Substitutions in a minibinder against a Microbacterium DUF402 protein

The binder covered a surface of the Microbacterium DUF402 domain-containing protein made mostly of strands and loops. It included an exposed strand edge, a patch of aromatic and aliphatic side chains, and several arginines and aspartates. The structures were computed, and every effect on binding described here came from a calculation, not from a measurement.

Target sequence: MPVEASERPPVGTKVEFRWRKWDGSTHWVHECVYLGSDEWGDWFGQRGGWRSDRPGRSVVVVEDNVMLLPPSGDHVLTMNARPHPTRVYIDIAWDARWSGGEPTGIDMDLDVVDQETRGVYIDDEDEWQEHRVLYGYPLDLVEKLEALTADLFAAVTAHEPPYDPATAAHWLARLVDSTGDPATAER

Starting binder, 68 residues: MEYILSEKHLKEAEKIARRFGLKDEDIFGYPFTFTFGPDDPDIDPDVEYTVYVKYDKETDEYEFLVEQ

This is the structural model for those sequences.
């Protein structure tokens, strides 16, 4: 079912994108802003200088990025502003959705990456294969996520919307319009 | 003295760098940095380690310098 825009916070609202691991433990938490939605889902962004944290790790994000949470809830797309060498970083996910007023999801290890020098590749495939056996993932979920990963690899390679540079440019501009100068954000 | 990253931490540092962004830096001037801190069982709980990252986009290679 599509989610109506009125059930989301206003564009420009600061939120935390909260990841969990398969066992329920806290993973990355991204300081971000809600940018609104389109036919592909809900969009979020981080400005350079903002933070991403997990237990024992603390990062200051270098380049602006935008994130897409599709209604399918089975992946989250991140697209980075130039000159970041990683154009696209897709986390394969499960049950990624709004929960309790914030975006959340389960990190399912596999990633689809489009990197300047290396091109498009699938990351952590060995870890995925070990975990599907170790944790006993339902077979239908494994088949779905592997098929999805292959489809995403092809879509990113072909620059199909929303995984294309033009879509990234559009939402990166919305991020700038929504956030302004970092110094004024402290008012 | 530099802290030498374990194989586990090197793999994670590379993933962090790929995910959260690097400039194409040839030297460790104003590089991308992040910290390893307490709550990691393989890190000294009394210190916070700063990881400086250099990325060579021609070879897709990362180099790390770790300081406390």
């Amino acid at each position: 079912m599509p989610v109506e825009a009125s059930e989301r916070p206003p564009v420009g609202t600061k939120v935390e994108f909260r990841w969990r691991k398969w066992d329920g433990s806290t993973h990355w938490v991204h300081e971000c802003v809600y940018l609104g939605s389109d036919e592909w889902g809900d969009w979020f962004g981080q400005r350079g200088g903002w933070r991403s944290d997990r237990p024992g790790r603390s990062v200051v994000v270098v380049e602006d990025n935008v994130m897409l949470l599709p209604p399918s809830g089975d992946h989250v797309l991140t697209m980075n502003a130039r000159p970041h060498p990683t154009r696209v970083y897709i986390d394969i996910a499960w049950d990624a959705r709004w929960s309790g007023g914030e975006p959340t999801g389960i990190d399912m290890d596999l990633d689809v990456v489009d990197q300047e020098t290396r091109g498009v590749y699938i990351d952590d495939e060995d870890e995925w294969q070990e975990h599907r056996v170790l944790y006993g993932y339902p077979l239908d979920l494994v088949e779905k996520l592997e098929a999805l990963t292959a489809d995403l690899f092809a879509a990113v390679t072909a620059h199909e919307p929303p995984y294309d540079p033009a879509t990234a440019a559009h939402w990166l501009a919305r991020l700038v319009d929504s956030t302004g100068d970092p110094a004024t954000a402290e008012r | 003295m530099e802290y030498i990253l374990s194989e586990k931490h090197l793999k994670e540092a590379e993933k962090i760098a790929r995910r959260f962004g690097l400039k194409d830096e040839d030297i460790f001037g104003y590089p991308f940095t992040f910290t390893f801190g307490p709550d990691d069982p393989d890190i000294d709980p009394d210190v916070e380690y700063t990881v400086y990252v250099k990325y060579d986009k021609e070879t897709d290679e990362y180099e790390f310098l770790v300081e406390q």

At the start, the binder's first helix placed I16 against target W28, and F20 among target W28, H30, S52 and V59. The same helix made salt bridges from E12 to target R54 and R57, from K15 to target D111 and D124, and from R19 to target D91. The binder's first strand and the loop after it ran along target G56 to V59. Each variant was built on the best design so far, the incumbent, and compared with it.

The first variant combined K23F and T35K, and predicted affinity increased. In a binder loop, K23 had only grazed target E63, whereas F23 lay against target P85, a nonpolar ring that suits an aromatic neighbour. Loop residue T35 had paired its backbone with target S58. K35 paired with target G56 instead and made a backbone hydrogen bond with R57, while binder T33 took over S58. Either the new packing or the shifted pairing may have helped, and both substitutions were carried forward.

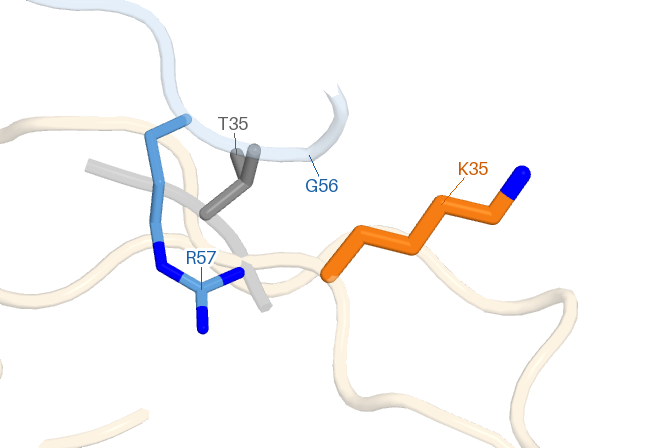
T35K near target G56 and R57, with the old binder laid onto the new pose, the old side chain gray, the new one orange and target residues blue. Throughout, dashed lines are the polar contacts of just the one model drawn; the text follows the consensus of the predictions, so the two can differ.

R19P with F32N brought a large predicted loss. Binder R19 had rested on target Y89 while pairing with D91, and strand residue F32 had covered target V59. The variant could not be placed reliably on the target, so its contacts were unknown. Proline tends to disrupt a helix and asparagine is a poor substitute for a nonpolar ring, so either could have been responsible.

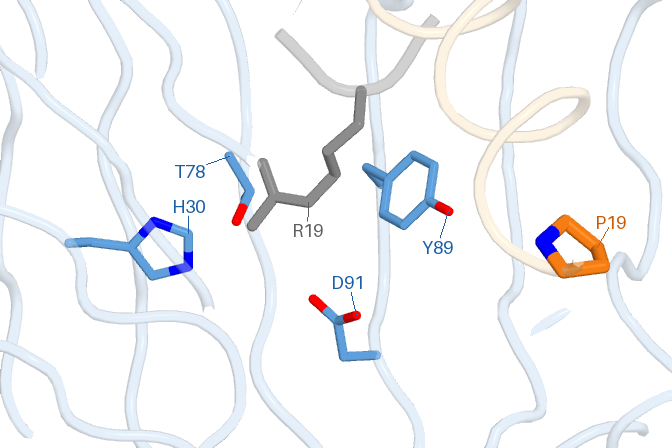
R19P, laid onto the earlier design's pose, with target H30, T78, Y89 and D91.

For E25P, I27G and F36Y together, the predicted effect was positive. None of these binder loop positions held a consistent contact with the target before or after, so the contacts did not explain the gain. Proline and glycine may have favored a useful loop shape. All three substitutions entered the incumbent.

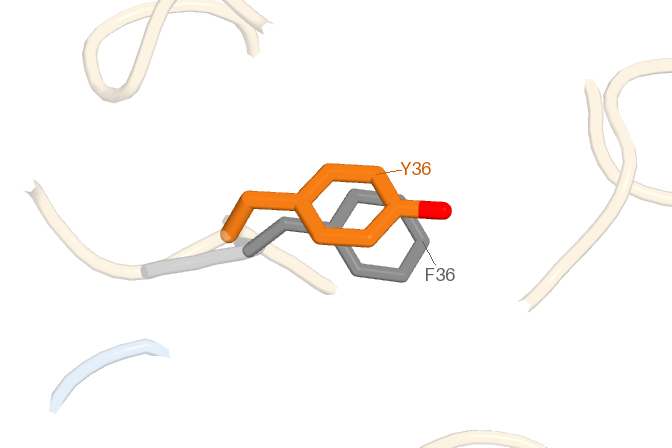
F36Y, with no target residue near enough to be drawn.

Predicted affinity decreased with L22Q and K35L. Binder loop residue L22 had sat against target V59, but glutamine only skimmed the stretch from V59 to V62, plausibly because a polar amide suits these valines less well. L35 kept the backbone pairing with target G56 but lost the hydrogen bond with R57. Neither substitution was kept.

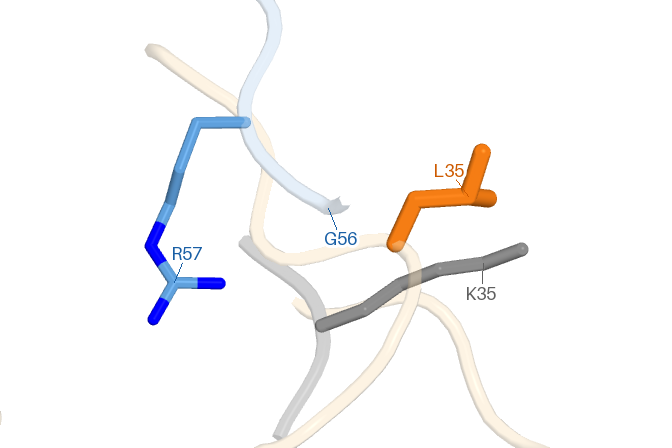
K35L beside target G56 and R57.

Pairing E12N with K35Y also gave a predicted loss. On the binder helix, neutral N12 made a hydrogen bond to target R57 where glutamate had formed salt bridges with both R54 and R57. Y35 spread over target G56, R57 and S58, though it lost the backbone hydrogen bond with R57. Binder R18 also lost a salt bridge to target D123 that the incumbent had acquired. The added aromatic contact apparently did not make up for the missing polar ones.

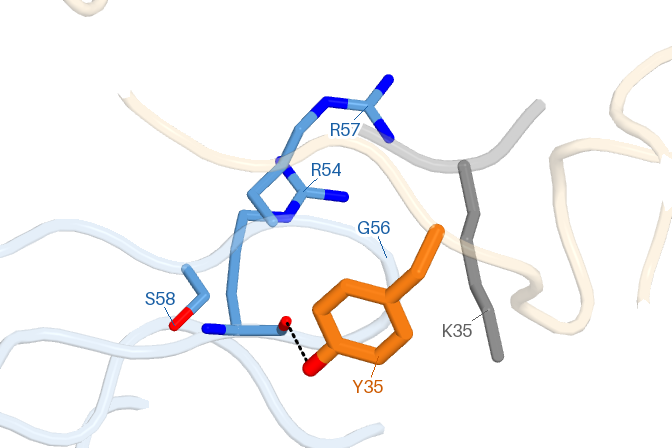
K35Y with target R54, G56, R57 and S58.

With I16F and K35V, predicted affinity decreased sharply. Binder I16 had touched target W28 and R57, and phenylalanine reached R54 as well. V35 preserved the contacts of K35, while the bridge from binder R18 to target D123 disappeared. The contacts at the substituted positions gave no clear reason for so large a loss, although the bigger ring may have crowded the helix against the target.

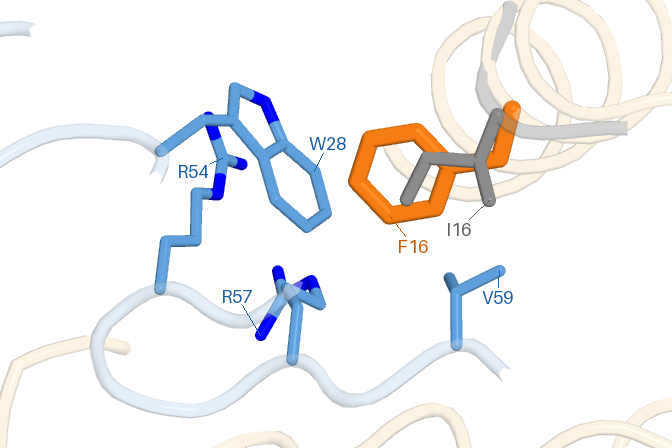
I16F among target W28, R54, R57 and V59.

Y30E, made alone, produced a predicted gain and became part of the incumbent. This binder loop position touched target V62 as either tyrosine or glutamate, so the ring was not needed for that contact. Elsewhere, binder K57 settled against target T117 and gave up a salt bridge with E116, and binder Y55 lost a hydrogen bond to target Q115. The gain belonged to Y30E, but these small shifts did not reveal its cause.

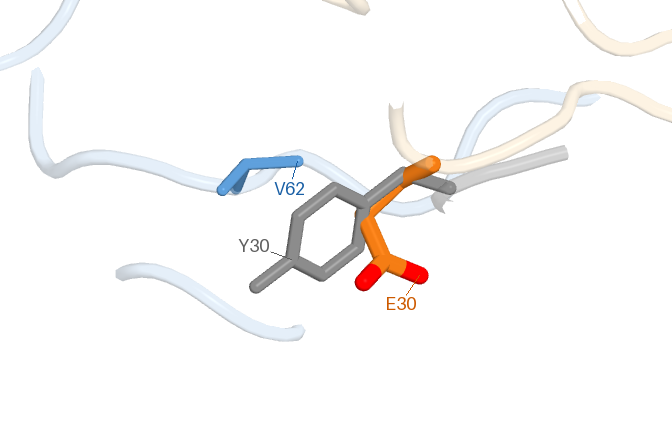
Y30E next to target V62.

The single substitution A13L had a strongly negative predicted effect. Neither alanine nor leucine at this binder helix position made lasting contact with the target, and the only contact lost was the packing of neighbouring E12 against target R57. One possible explanation was that leucine needed more room within the binder and disturbed the seating of the helix.

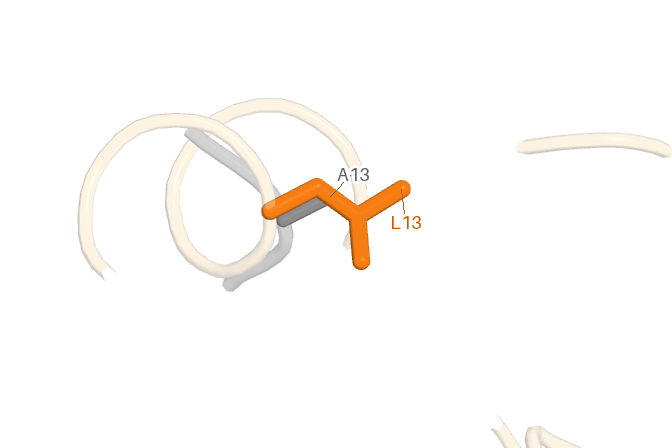
A13L, with no target residue within drawing range.

H9E, F23D and Y62W together lowered predicted affinity. Binder H9, in the helix, and Y62, in the third strand, had only brushed target R57 and R118 respectively, and their replacements held no regular contact. D23 kept little of the contact that F23 had made with target P85. Trading an aromatic ring for a short, charged side chain there was a plausible cause, though it was not tested separately.

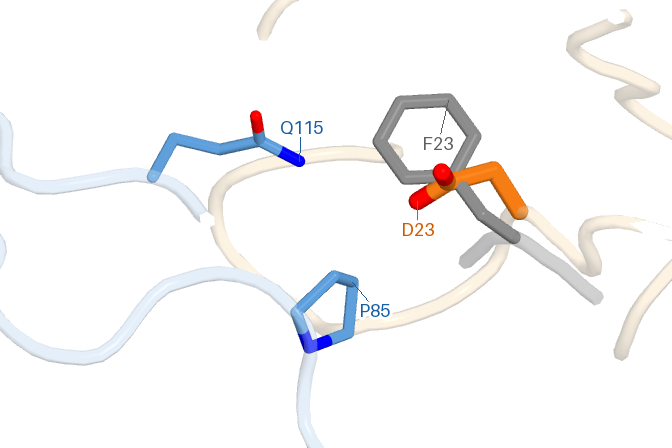
F23D with target P85 and Q115.

A large predicted loss followed E12L, F20Y and F34Y. Binder L12 could form no salt bridges and scarcely reached target R57. Y20 stayed among target W28, H30, S52 and V59 but lost a backbone hydrogen bond with H84, and its hydroxyl may have been awkward in that patch. On the binder strand, Y34 added a hydrogen bond to target R57, which did not rescue the combination.

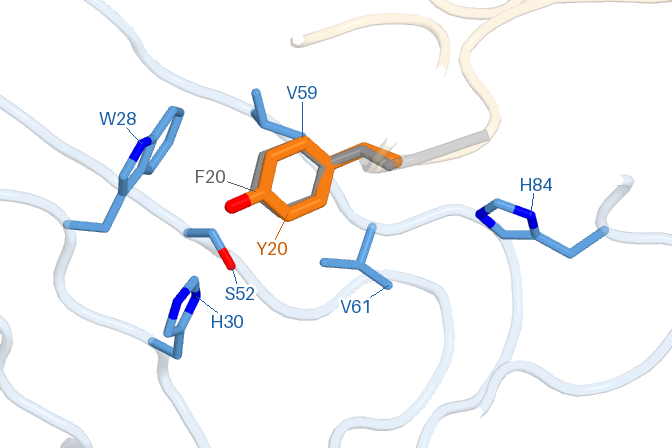
F20Y among target W28, H30, S52, V59, V61 and H84.

The next variant carried E30W, T33Q and K35T, and its predicted effect was strongly negative. Binder W30 left target V62, and Q33 lost the backbone pairing with target S58. T35 paired with S58 in place of G56, just as it had in the starting design. The strand thus appeared to slip back to its earlier alignment, although no one substitution could be blamed.

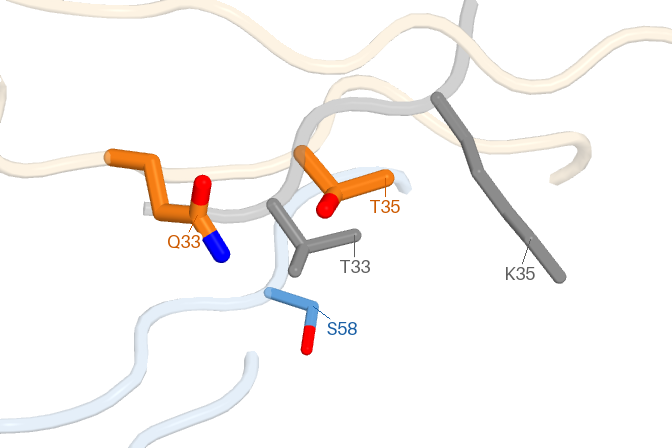
K35T and T33Q at target S58, with the old binder laid onto the new pose.

Predicted affinity fell steeply with F20S, T33Q and K57Q. Serine at binder position 20 no longer reached target W28, H30 or S52 and made only glancing contacts nearby. Q33 kept the pairing with target S58 this time, and in a binder loop Q57 exchanged packing against target T117 for a backbone hydrogen bond with it. Emptying the site that F20 had filled was the likeliest cause.

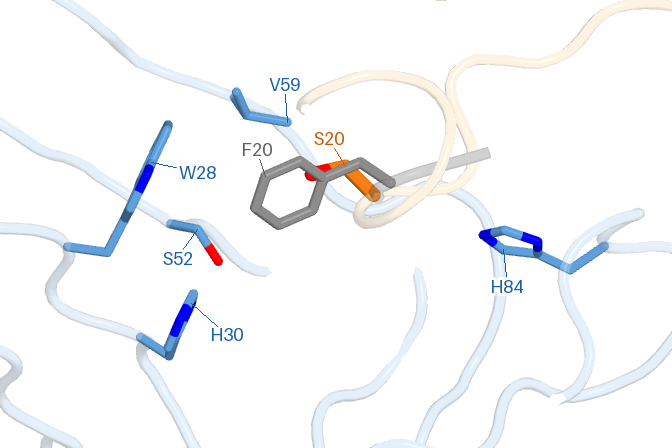
F20S with target W28, H30, S52, V59 and H84.

T33S with Y36F resulted in a predicted loss. Binder S33 did not hold the backbone pairing with target S58, and F36 merely grazed target R57, where tyrosine had made no stable contact. Serine lacks the branching that helps threonine favor a strand, which may have mattered along this edge.

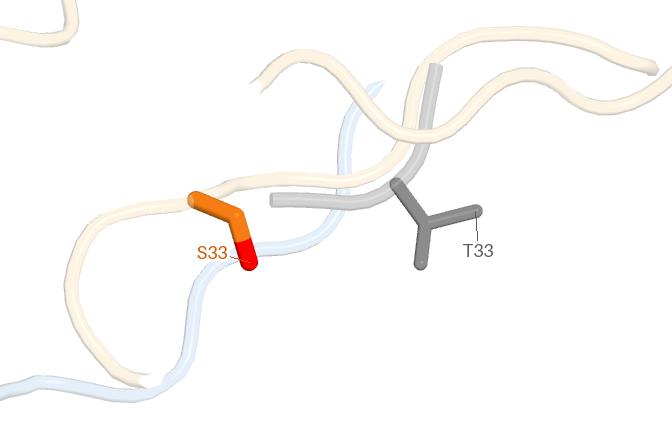
T33S, with the old binder laid onto the new pose and no target residue close enough to draw.

When T33S was combined with H9S, predicted affinity again decreased. Here binder S33 kept its pairing with target S58 and also nestled against it, so a broken pairing could not explain both losses. S9 gave up the faint contact of H9 with target R57, and binder Y55 lost a hydrogen bond to target T117. A general preference for threonine in the strand remained possible but unproven.

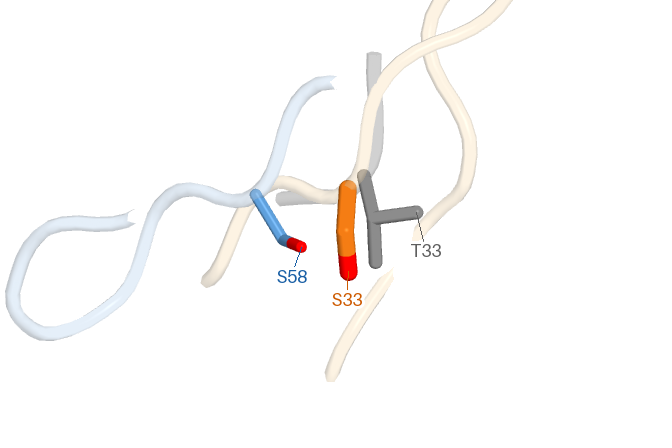
T33S beside target S58.

G27V, E30K and T33S together gave a large predicted loss. Binder V27, like glycine, stayed clear of the target, K30 lost target V62, and S33 lost target S58. Binder K35 now paired with S58 and F34 moved from target R57 to V59, suggesting another slip of the strand. Binder R18 also lost target Y121 and D123. A restricted loop, the charge reversal or the serine could each have contributed.

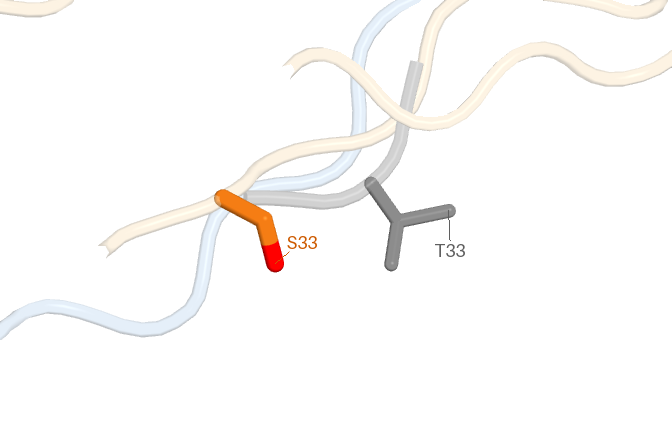
T33S, with the old binder laid onto the new pose and no target residue near enough to appear.

E12F on its own caused a large decrease in predicted affinity. The ring still lay against target R57, but the salt bridges to R54 and R57 were gone, and binder I16 and R18 lost their contacts with target R57 and D123 respectively. Together with the asparagine and leucine variants, this isolated change suggested that the arginine pair needed a negative charge more than a packing partner.

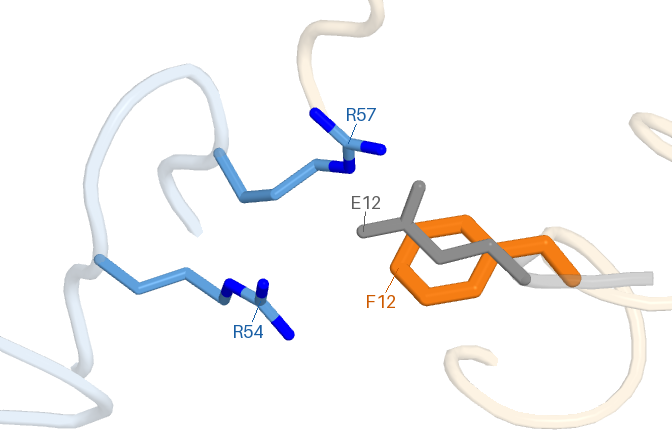
E12F facing target R54 and R57.

The best design overall was the incumbent established by Y30E, carrying K23F, E25P, I27G, Y30E, T35K and F36Y. Its interface was modelled with confidence, and its predicted affinity was far higher than that of the starting binder.

Final binder: MEYILSEKHLKEAEKIARRFGLFDPDGFGEPFTFKYGPDDPDIDPDVEYTVYVKYDKETDEYEFLVEQ

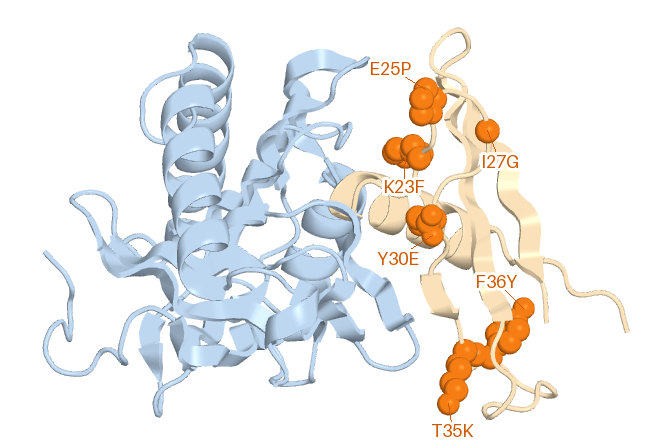
The whole final complex, with the target pale blue, the binder pale orange and the side chains that differ from the start as orange spheres.

On the binder helix, the predictions favored glutamate at position 12 facing target R54 and R57, and a small residue at 13, both supported by single substitutions. Evidence from combined changes favored phenylalanine at 20 in the patch of target W28, H30, S52 and V59, with isoleucine at 16 beside it. Basic residues at binder positions 15, 18 and 19 met target D111, D124, D123 and D91, although 15 and 18 were never varied.

Beyond the helix, the predictions favored nonpolar side chains at binder positions 22, 23 and 32, near target V59 and P85, and glutamate over tyrosine at 30. They also favored binder T33 and K35, whose backbones paired with target S58 and G56. The changes to avoid, on these predictions, were removing the charge at 12, adding bulk at 13 or 16, placing proline in the helix, making the nonpolar contacts small or polar, and shifting the binder strand along the target's edge.